# Designing a Minibinder for CheW

The surface covered by the binder included a hydrophobic stretch of β-strands, the loops around it, and helices near the target's C-terminus. The target was CheW, a chemotaxis coupling protein, from Leptonema illini.

Target sequence: MNEIQTNLENSEDRQFLVFSAGQETFGIDLLHVREILEPRNMSAVPLTPQFVRGILNLRGEVIPVIDLSQRFWNRPPDSRRRPVIIIIEEQSESGPVALGLYVEGVNEVLTIHPSKIEAAPSFGASVRTDFIEGLAPTIEGHFLIILKLASVLDLNELSEWMVKETENASA

Starting binder: GKSVKELIKELAKELKEFIEKKEKGEVSKEEQEKFLKDFREKGKVILKAYKKNKKNIDFDDPDFIAALFEFFKLYVIFLYLLQNQ

Computed backbone of the complex, before any changes:
């Protein structure tokens, strides 16, 4: 083996699945990615926010799906693009738990050294800075927005939603 | 006191238990109303704890992220079951 493989052999390097939403390019740590699905029918769940596209059944597992265009900008995804669903997974004490992200396309996997990841700017970002773990430069002066997973489900918004919608459901 | 993460995990456990009973047809109308009232009050407690302690939360903690995902999944399932009563 030679120097061509150095980035893949560096234990500090991170691999990111690169995907598109709006006019931005995002990255999510490949370690969180379970699989990528072509769009499929989902069951709508009334009384959920517009960013909840619905639930899907994947081999007996019920997975809620979040529409990232709705989540970030309160706008539907561009219908001219070929959307995909990224299934992400986290390990909990009771086993793995999965969430679907409906995005406007998947591009590639990039390997990035942590030293190249910069802090989000304090203002002027096209998405709220609380969604941003960091920025990594890509070819030709563009940036990859590394997504902060905890911010996809903002606890403040979720808590307010649960209070409001359970009142409606009990009616 | 209990951390935000602990509060979320406890509420998720209660929600999971309620869902299981409801799927078995073991929840009366009165029990459901009581659960919803209690659930809303616990939601308010979590919101208050979050706003008070937001600066001290490790949002990169995988266990915290998993707790959020699990709670969200269970809550969406819960709403689905309520609509199909």
């Amino acid at each position: 083996m030679n120097e061509i493989q150095t980035n893949l052999e560096n234990s500090e390097d991170r691999q990111f699945l690169v995907f598109s939403a709006g006019q931005e390019t995002f990255g999510i740590d490949l370690l969180h990615v379970r699989e990528i699905l072509e769009p499929r029918n989902m069951s709508a769940v009334p009384l959920t926010p517009q960013f909840v596209r619905g639930i899907l059944n994947l081999r007996g597992e019920v997975i809620p799906v979040i529409d990232l265009s709705q989540r970030f900008w309160n706008r539907p995804p561009d219908s001219r693009r070929r959307p995909v669903i990224i299934i992400i997974e986290e390990q909990s004490e009771s086993g793995p738990v999965a969430l679907g992200l409906y995005v406007e396309g998947v591009n590639e996997v990039l390997t990035i050294h942590p030293s190249k990841i910069e802090a989000a700017p304090s203002f002027g970002a096209s998405v709220r800075t609380d969604f941003i773990e960091g920025l990594a430069p890509t070819i030709e002066g563009h940036f990859l927005i590394i997504l902060k997973l905890a911010s996809v489900l903002d606890l403040n918004e979720l808590s307010e939603w649960m209070v409001k919608e359970t009142e409606n459901a009990s009616a | 006191g209990k951390s935000v993460k602990e509060l979320i995990k406890e509420l998720a456990k209660e929600l999971k238990e309620f869902i299981e009973k409801k799927e078995k047809g073991e929840v009366s109308k009165e029990e459901q109303e009581k659960f919803l009232k209690d659930f809303r009050e616990k939601g308010k407690v979590i919101l208050k704890a979050y706003k008070k302690n937001k600066k001290n939360i490790d949002f990169d903690d995988p266990d915290f992220i998993a707790a959020l995902f699990e709670f969200f999944k269970l809550y969406v399932i819960f709403l689905y079951l309520l609509q199909n009563q």

The binder had 85 residues in three helices. Helix 3 lay across the target's strands and loops, while helix 2 met its C-terminal helices. All structures and binding effects were predicted rather than measured, and they could be mistaken.

## Variant 1

Leu82→Met left predicted binding essentially unchanged. On binder helix 3, leucine only grazed the target's Ala169, and methionine found no lasting partner. The starting design was kept.

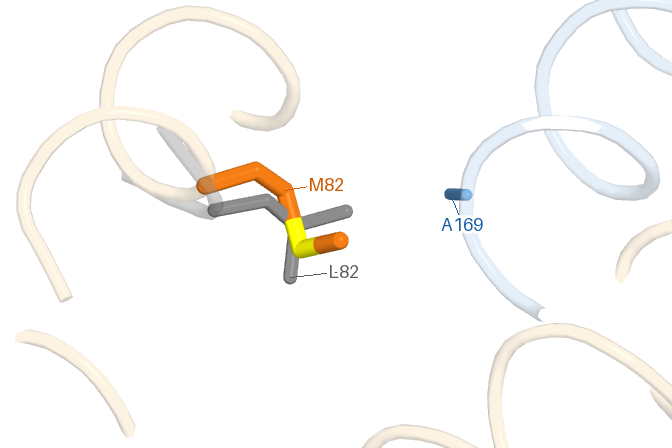
Leu82→Met near Ala169, with the old side chain gray, the new one orange and target residues blue. Throughout, dashed lines are the polar contacts of just the one model drawn; the text follows the consensus of the predictions, so the two can differ.

## Variant 2

Phe72→Gln was expected to reduce affinity greatly and was discarded. From helix 3, phenylalanine filled a pocket lined by the target's Val52, Pro64, Ile66, Leu99, Leu153, Leu158 and Trp161. Glutamine retained only Leu153. A smaller, polar side chain probably left this hydrophobic pocket poorly filled.

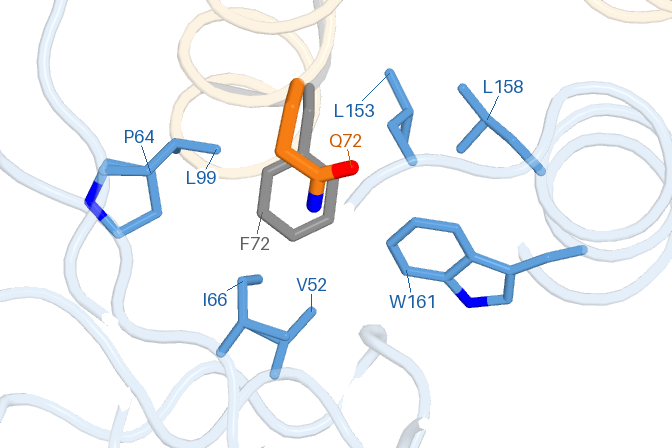
Phe72→Gln among target residues including Val52, Ile66, Leu153 and Trp161.

## Variant 3

Lys9→Glu, Leu36→Gly, Asp60→Gln and Leu82→Met together made little difference to predicted binding and were not adopted. Helix 1 lost its salt bridge to the target's Glu93, and helix 2 lost the packing of Leu36 against the target's Thr166. Gln60, in a binder loop, merely brushed the target, and Met82 again lacked a partner. The lost contacts appeared dispensable.

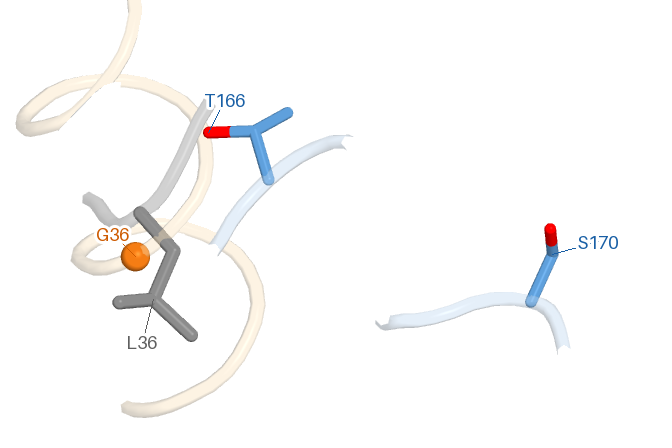
Leu36→Gly beside the target's Thr166 and Ser170.

## Variant 4

With Tyr50→Phe, Lys52→Asp and Gln83→Asn, predicted binding stayed about level, so the starting design remained. On helix 2, Phe50 covered the target's Leu155 and Asn156 as tyrosine had, suggesting that the hydroxyl was unnecessary. Neither residue at binder position 52 engaged the target, and Asn83 on helix 3 preserved the packing against the target's Pro46.

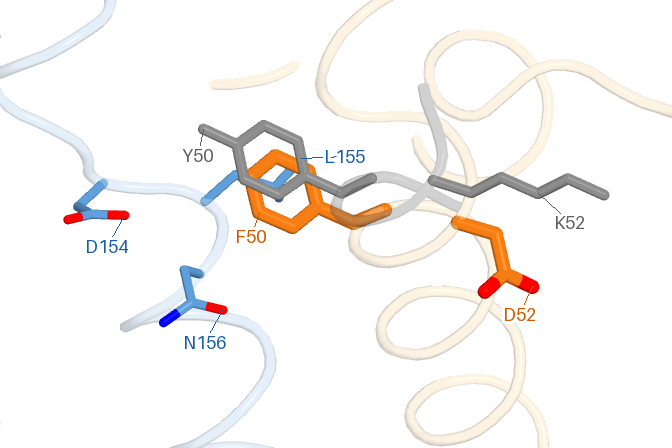
Tyr50→Phe and Lys52→Asp with the target's Asp154, Leu155 and Asn156.

## Variant 5

Pro62→Ala, Phe69→Ala, Glu70→Lys and Phe71→Tyr, all on helix 3, sharply reduced predicted binding and were dropped. No reliable bound structure emerged, so the new contacts could not be read.

Originally, Phe69 covered the target's Ile88, Glu90, Val97, Leu99 and Leu153. Glu70 hydrogen-bonded to the target's Ser94, Phe71 lay against its Met162, and Pro62 made only glancing contact. Losing bulk at position 69 was a plausible cause, but no substitution was tested alone.

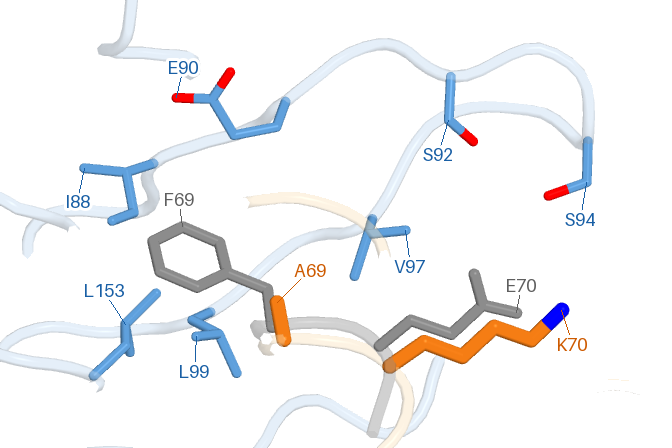
Phe69→Ala and Glu70→Lys with target residues including Ile88, Ser94, Val97 and Leu99.

## Variant 6

Ala66→Ser had no appreciable effect on predicted affinity and was not retained. On helix 3, alanine touched the target's Glu90 and Ser92, whereas serine kept only Ser92. This polar edge seemed to accept either small side chain.

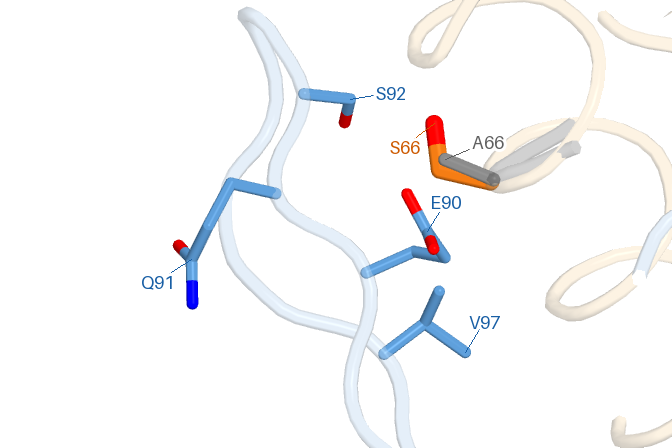
Ala66→Ser near the target's Glu90, Gln91, Ser92 and Val97.

## Variant 7

Predicted binding was about the same after Lys9→His, and the starting design stayed in place. Histidine on helix 1 lost the salt bridge to the target's Glu93, as glutamate had in variant 3. Exposed ion pairs often contribute little because water competes for both charges, which may have applied here.

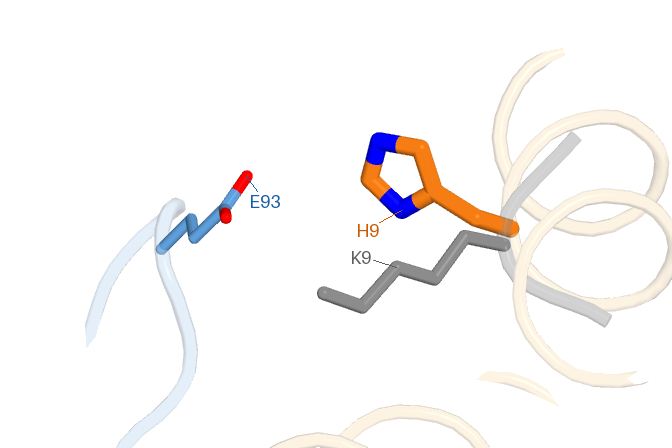
Lys9→His and the target's Glu93.

## Variant 8

Arg40→His, Gly43→Ala, Phe69→Arg and Tyr75→Phe left predicted binding roughly unchanged and were set aside. On helix 3, Arg69 kept the packing on the target's Leu99 and Leu153, gave up Ile88, Glu90 and Val97, and hydrogen-bonded to the Leu149 backbone. Its long aliphatic stem may have partly replaced the ring.

Binder Phe75 matched tyrosine's contacts with the target's Trp161, Met162 and Thr166. On helix 2, His40 occupied much the same patch as arginine, also reaching the target's Ser170, while Ala43 made only faint contact.

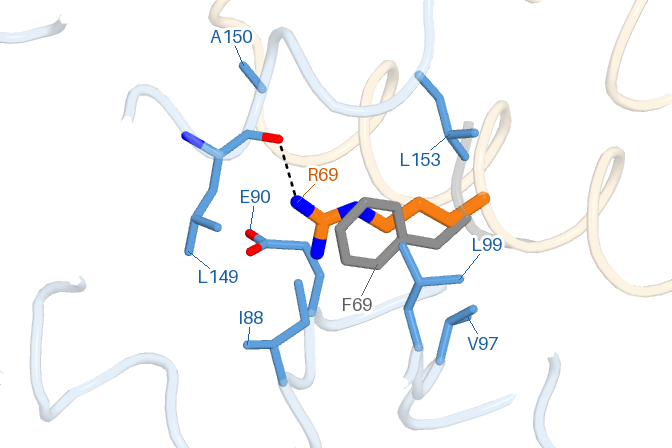
Phe69→Arg with target residues including Leu99, Leu149 and Leu153.

## Variant 9

Phe72→Tyr was expected to reduce affinity, though less severely than glutamine, and was rejected. The ring stayed in the target's pocket but lost Pro64 and Leu99. The added hydroxyl was probably hard to accommodate among nonpolar side chains.

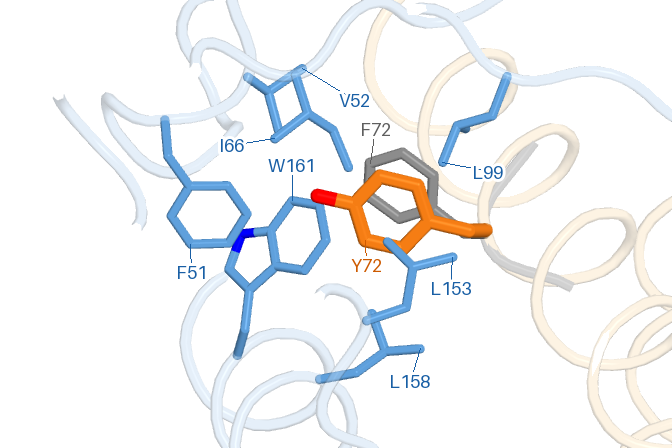
Phe72→Tyr among target residues including Val52, Leu99, Leu153 and Trp161.

## Variant 10

The combination of Arg40→Ser, Leu68→Ile and Leu79→Met was neutral for predicted binding and was not kept. Binder Ser40 traded arginine's broad packing for a hydrogen bond to the target's Glu167. On helix 3, position 68 shifted from the target's Ala150 and Leu155 to Leu153, and position 79 from the target's Trp161 to its Leu47. New hydrophobic contacts may have offset the old ones.

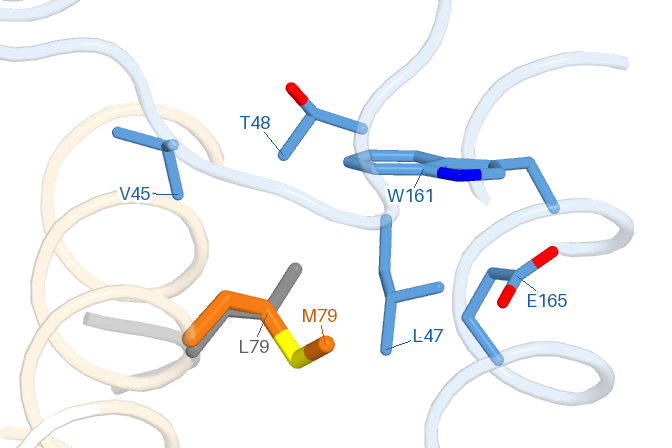
Leu79→Met with target residues including Leu47 and Trp161.

## Variant 11

Arg40→Tyr produced no clear change in predicted affinity, leaving the starting design as the best so far. Arginine had packed along the target's Val163, Thr166 and Glu167 and hydrogen-bonded to the Thr166 backbone. Tyrosine only packed on Thr166, so this helix 2 position appeared tolerant.

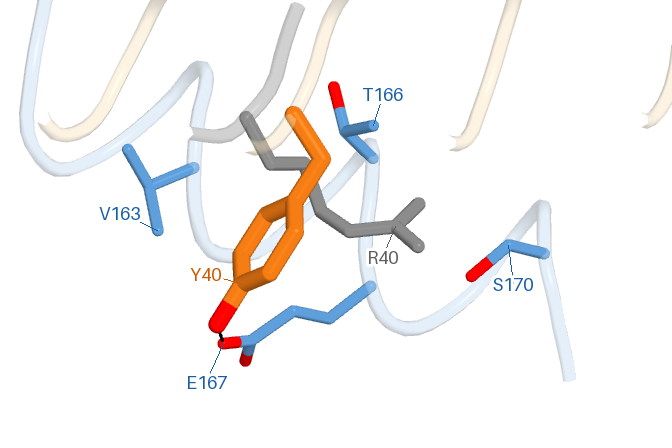
Arg40→Tyr beside the target's Val163, Thr166, Glu167 and Ser170.

## Variant 12

Leu68→Glu, Phe72→Ile, Tyr75→His and Gln83→Arg greatly reduced predicted binding and were abandoned. Along helix 3, Glu68 lost the target's Leu155, Ile72 reached only Leu99 and Leu153 of the pocket, and His75 lost Thr166. Binder Arg83 still touched the target's Pro46. An underfilled pocket would agree with variant 2, although the charge introduced at position 68 could also have contributed.

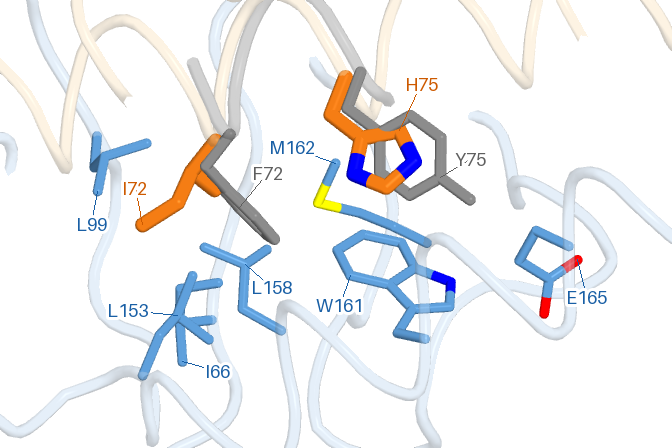
Phe72→Ile and Tyr75→His with target residues including Leu99, Leu153, Trp161 and Met162.

## Variant 13

Leu47→Arg was expected to enhance affinity, and this variant became the best design so far. On binder helix 2, leucine had rested against the target's polar Asn156, Ser159 and Glu160. Arginine still packed on Ser159 and Glu160, while adding a hydrogen bond to Asn156 and a salt bridge to Glu160. It probably suited this polar, acidic patch better than a purely hydrophobic side chain.

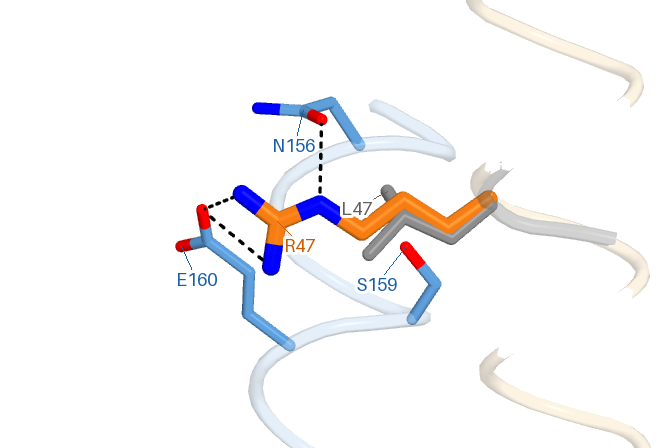
Leu47→Arg with the target's Asn156, Ser159 and Glu160.

## Variant 14

Added to the Arg47 design, Gln83→Val left predicted binding about the same and was not carried forward. In that design, glutamine on helix 3 packed on the target's Pro46 and hydrogen-bonded to its Ala44 backbone. Valine exchanged the bond for packing on the target's Leu47, apparently an even trade.

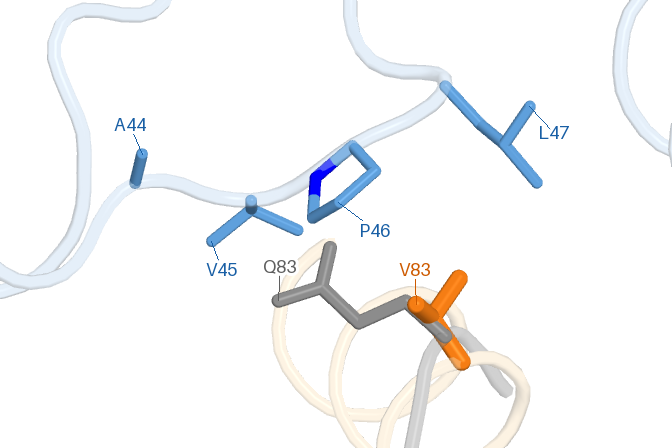
Gln83→Val near the target's Ala44, Val45, Pro46 and Leu47.

## Variant 15

Lys44→Met, Asp63→Glu, Phe69→Arg and Glu70→Arg improved predicted binding over the Arg47 design, and all were carried forward. On helix 3, Glu70 had only skimmed the target in that design, whereas Arg70 hydrogen-bonded to the backbone of the target's Gly95 and Pro96 and packed on Val97. Binder Arg69 gave up some of phenylalanine's packing but again bonded to the target's Leu149 backbone.

Binder Glu63 reached the backbone of the target's Glu93, although their like charges remained close, and Met44 on helix 2 preserved contact with the target's Val163. The backbone hydrogen bonds offered a plausible explanation, but the gain could not be assigned to one substitution.

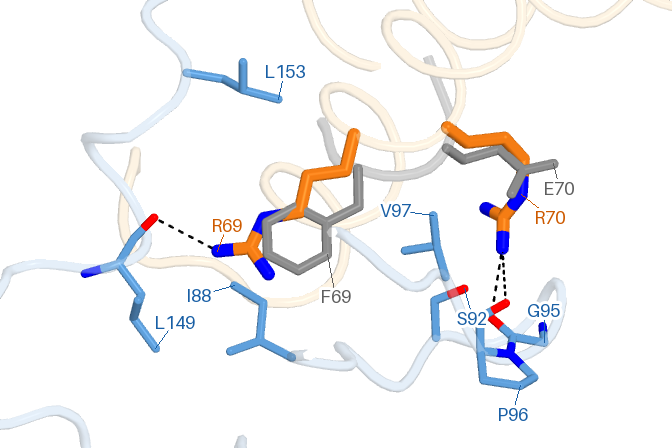
Phe69→Arg and Glu70→Arg with target residues including Gly95, Pro96, Val97 and Leu149.

## Variant 16

Arg40→His, Gly43→Ala and Phe71→Leu were expected to enhance affinity over variant 15 and were adopted. On helix 2, His40 replaced a salt bridge to the target's Glu167 with broader packing and hydrogen bonds to Thr166 and the backbone of Val163 and Glu167. Binder Ala43 packed on the target's Met162, which glycine had scarcely reached. On helix 3, Leu71 kept the target's Met162 and added Leu158.

His40 and Ala43 had also appeared in the neutral variant 8, so the gain may have depended on Leu71 or on the other residues present.

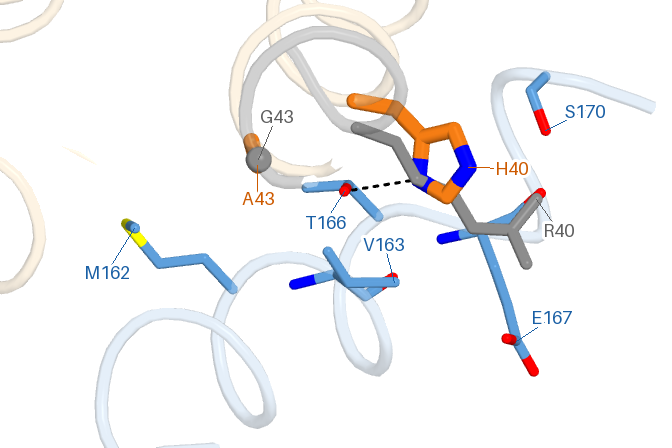
Arg40→His and Gly43→Ala with the target's Met162, Val163, Thr166, Glu167 and Ser170.

## The final design

Variant 16 was the best overall, with a confidently modelled interface and predicted binding far better than at the start. It combined the substitutions of variants 13, 15 and 16.

Final binder: GKSVKELIKELAKELKEFIEKKEKGEVSKEEQEKFLKDFHEKAMVIRKAYKKNKKNIDFDDPEFIAALRRLFKLYVIFLYLLQNQ

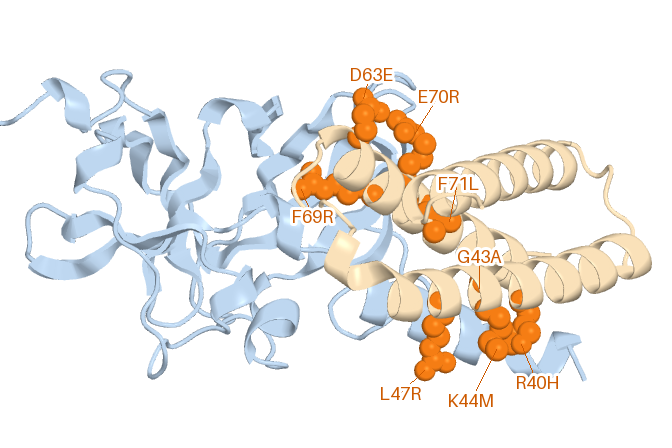
The final complex, with the target pale blue, the binder pale orange and the changed side chains as orange spheres.

## What the predictions favored

Above all, the predictions favored phenylalanine at binder position 72, filling the target's hydrophobic pocket around Val52, Leu153 and Trp161. Around it, binder Leu68, Leu71, Tyr75, Val76, Leu79 and Tyr80 supplied further nonpolar packing, although not all were tested.

At the rim, they favored long side chains able to both pack and hydrogen-bond. Binder Arg47 was the only substitution to improve predicted binding alone, though in the final model it packed on the target's Ser159 and Glu160 without the salt bridge. Binder Arg69 and Arg70, which reached target backbone, and His40 and Ala43, against the C-terminal helix, were favored only within combinations. Binder positions 9, 66, 82 and 83 appeared tolerant of the changes tried.

The clearest thing to avoid was a smaller or more polar residue at binder position 72. Alanine at 69 and glutamate at 68 also warranted caution, since each appeared only in a combination with greatly reduced predicted binding.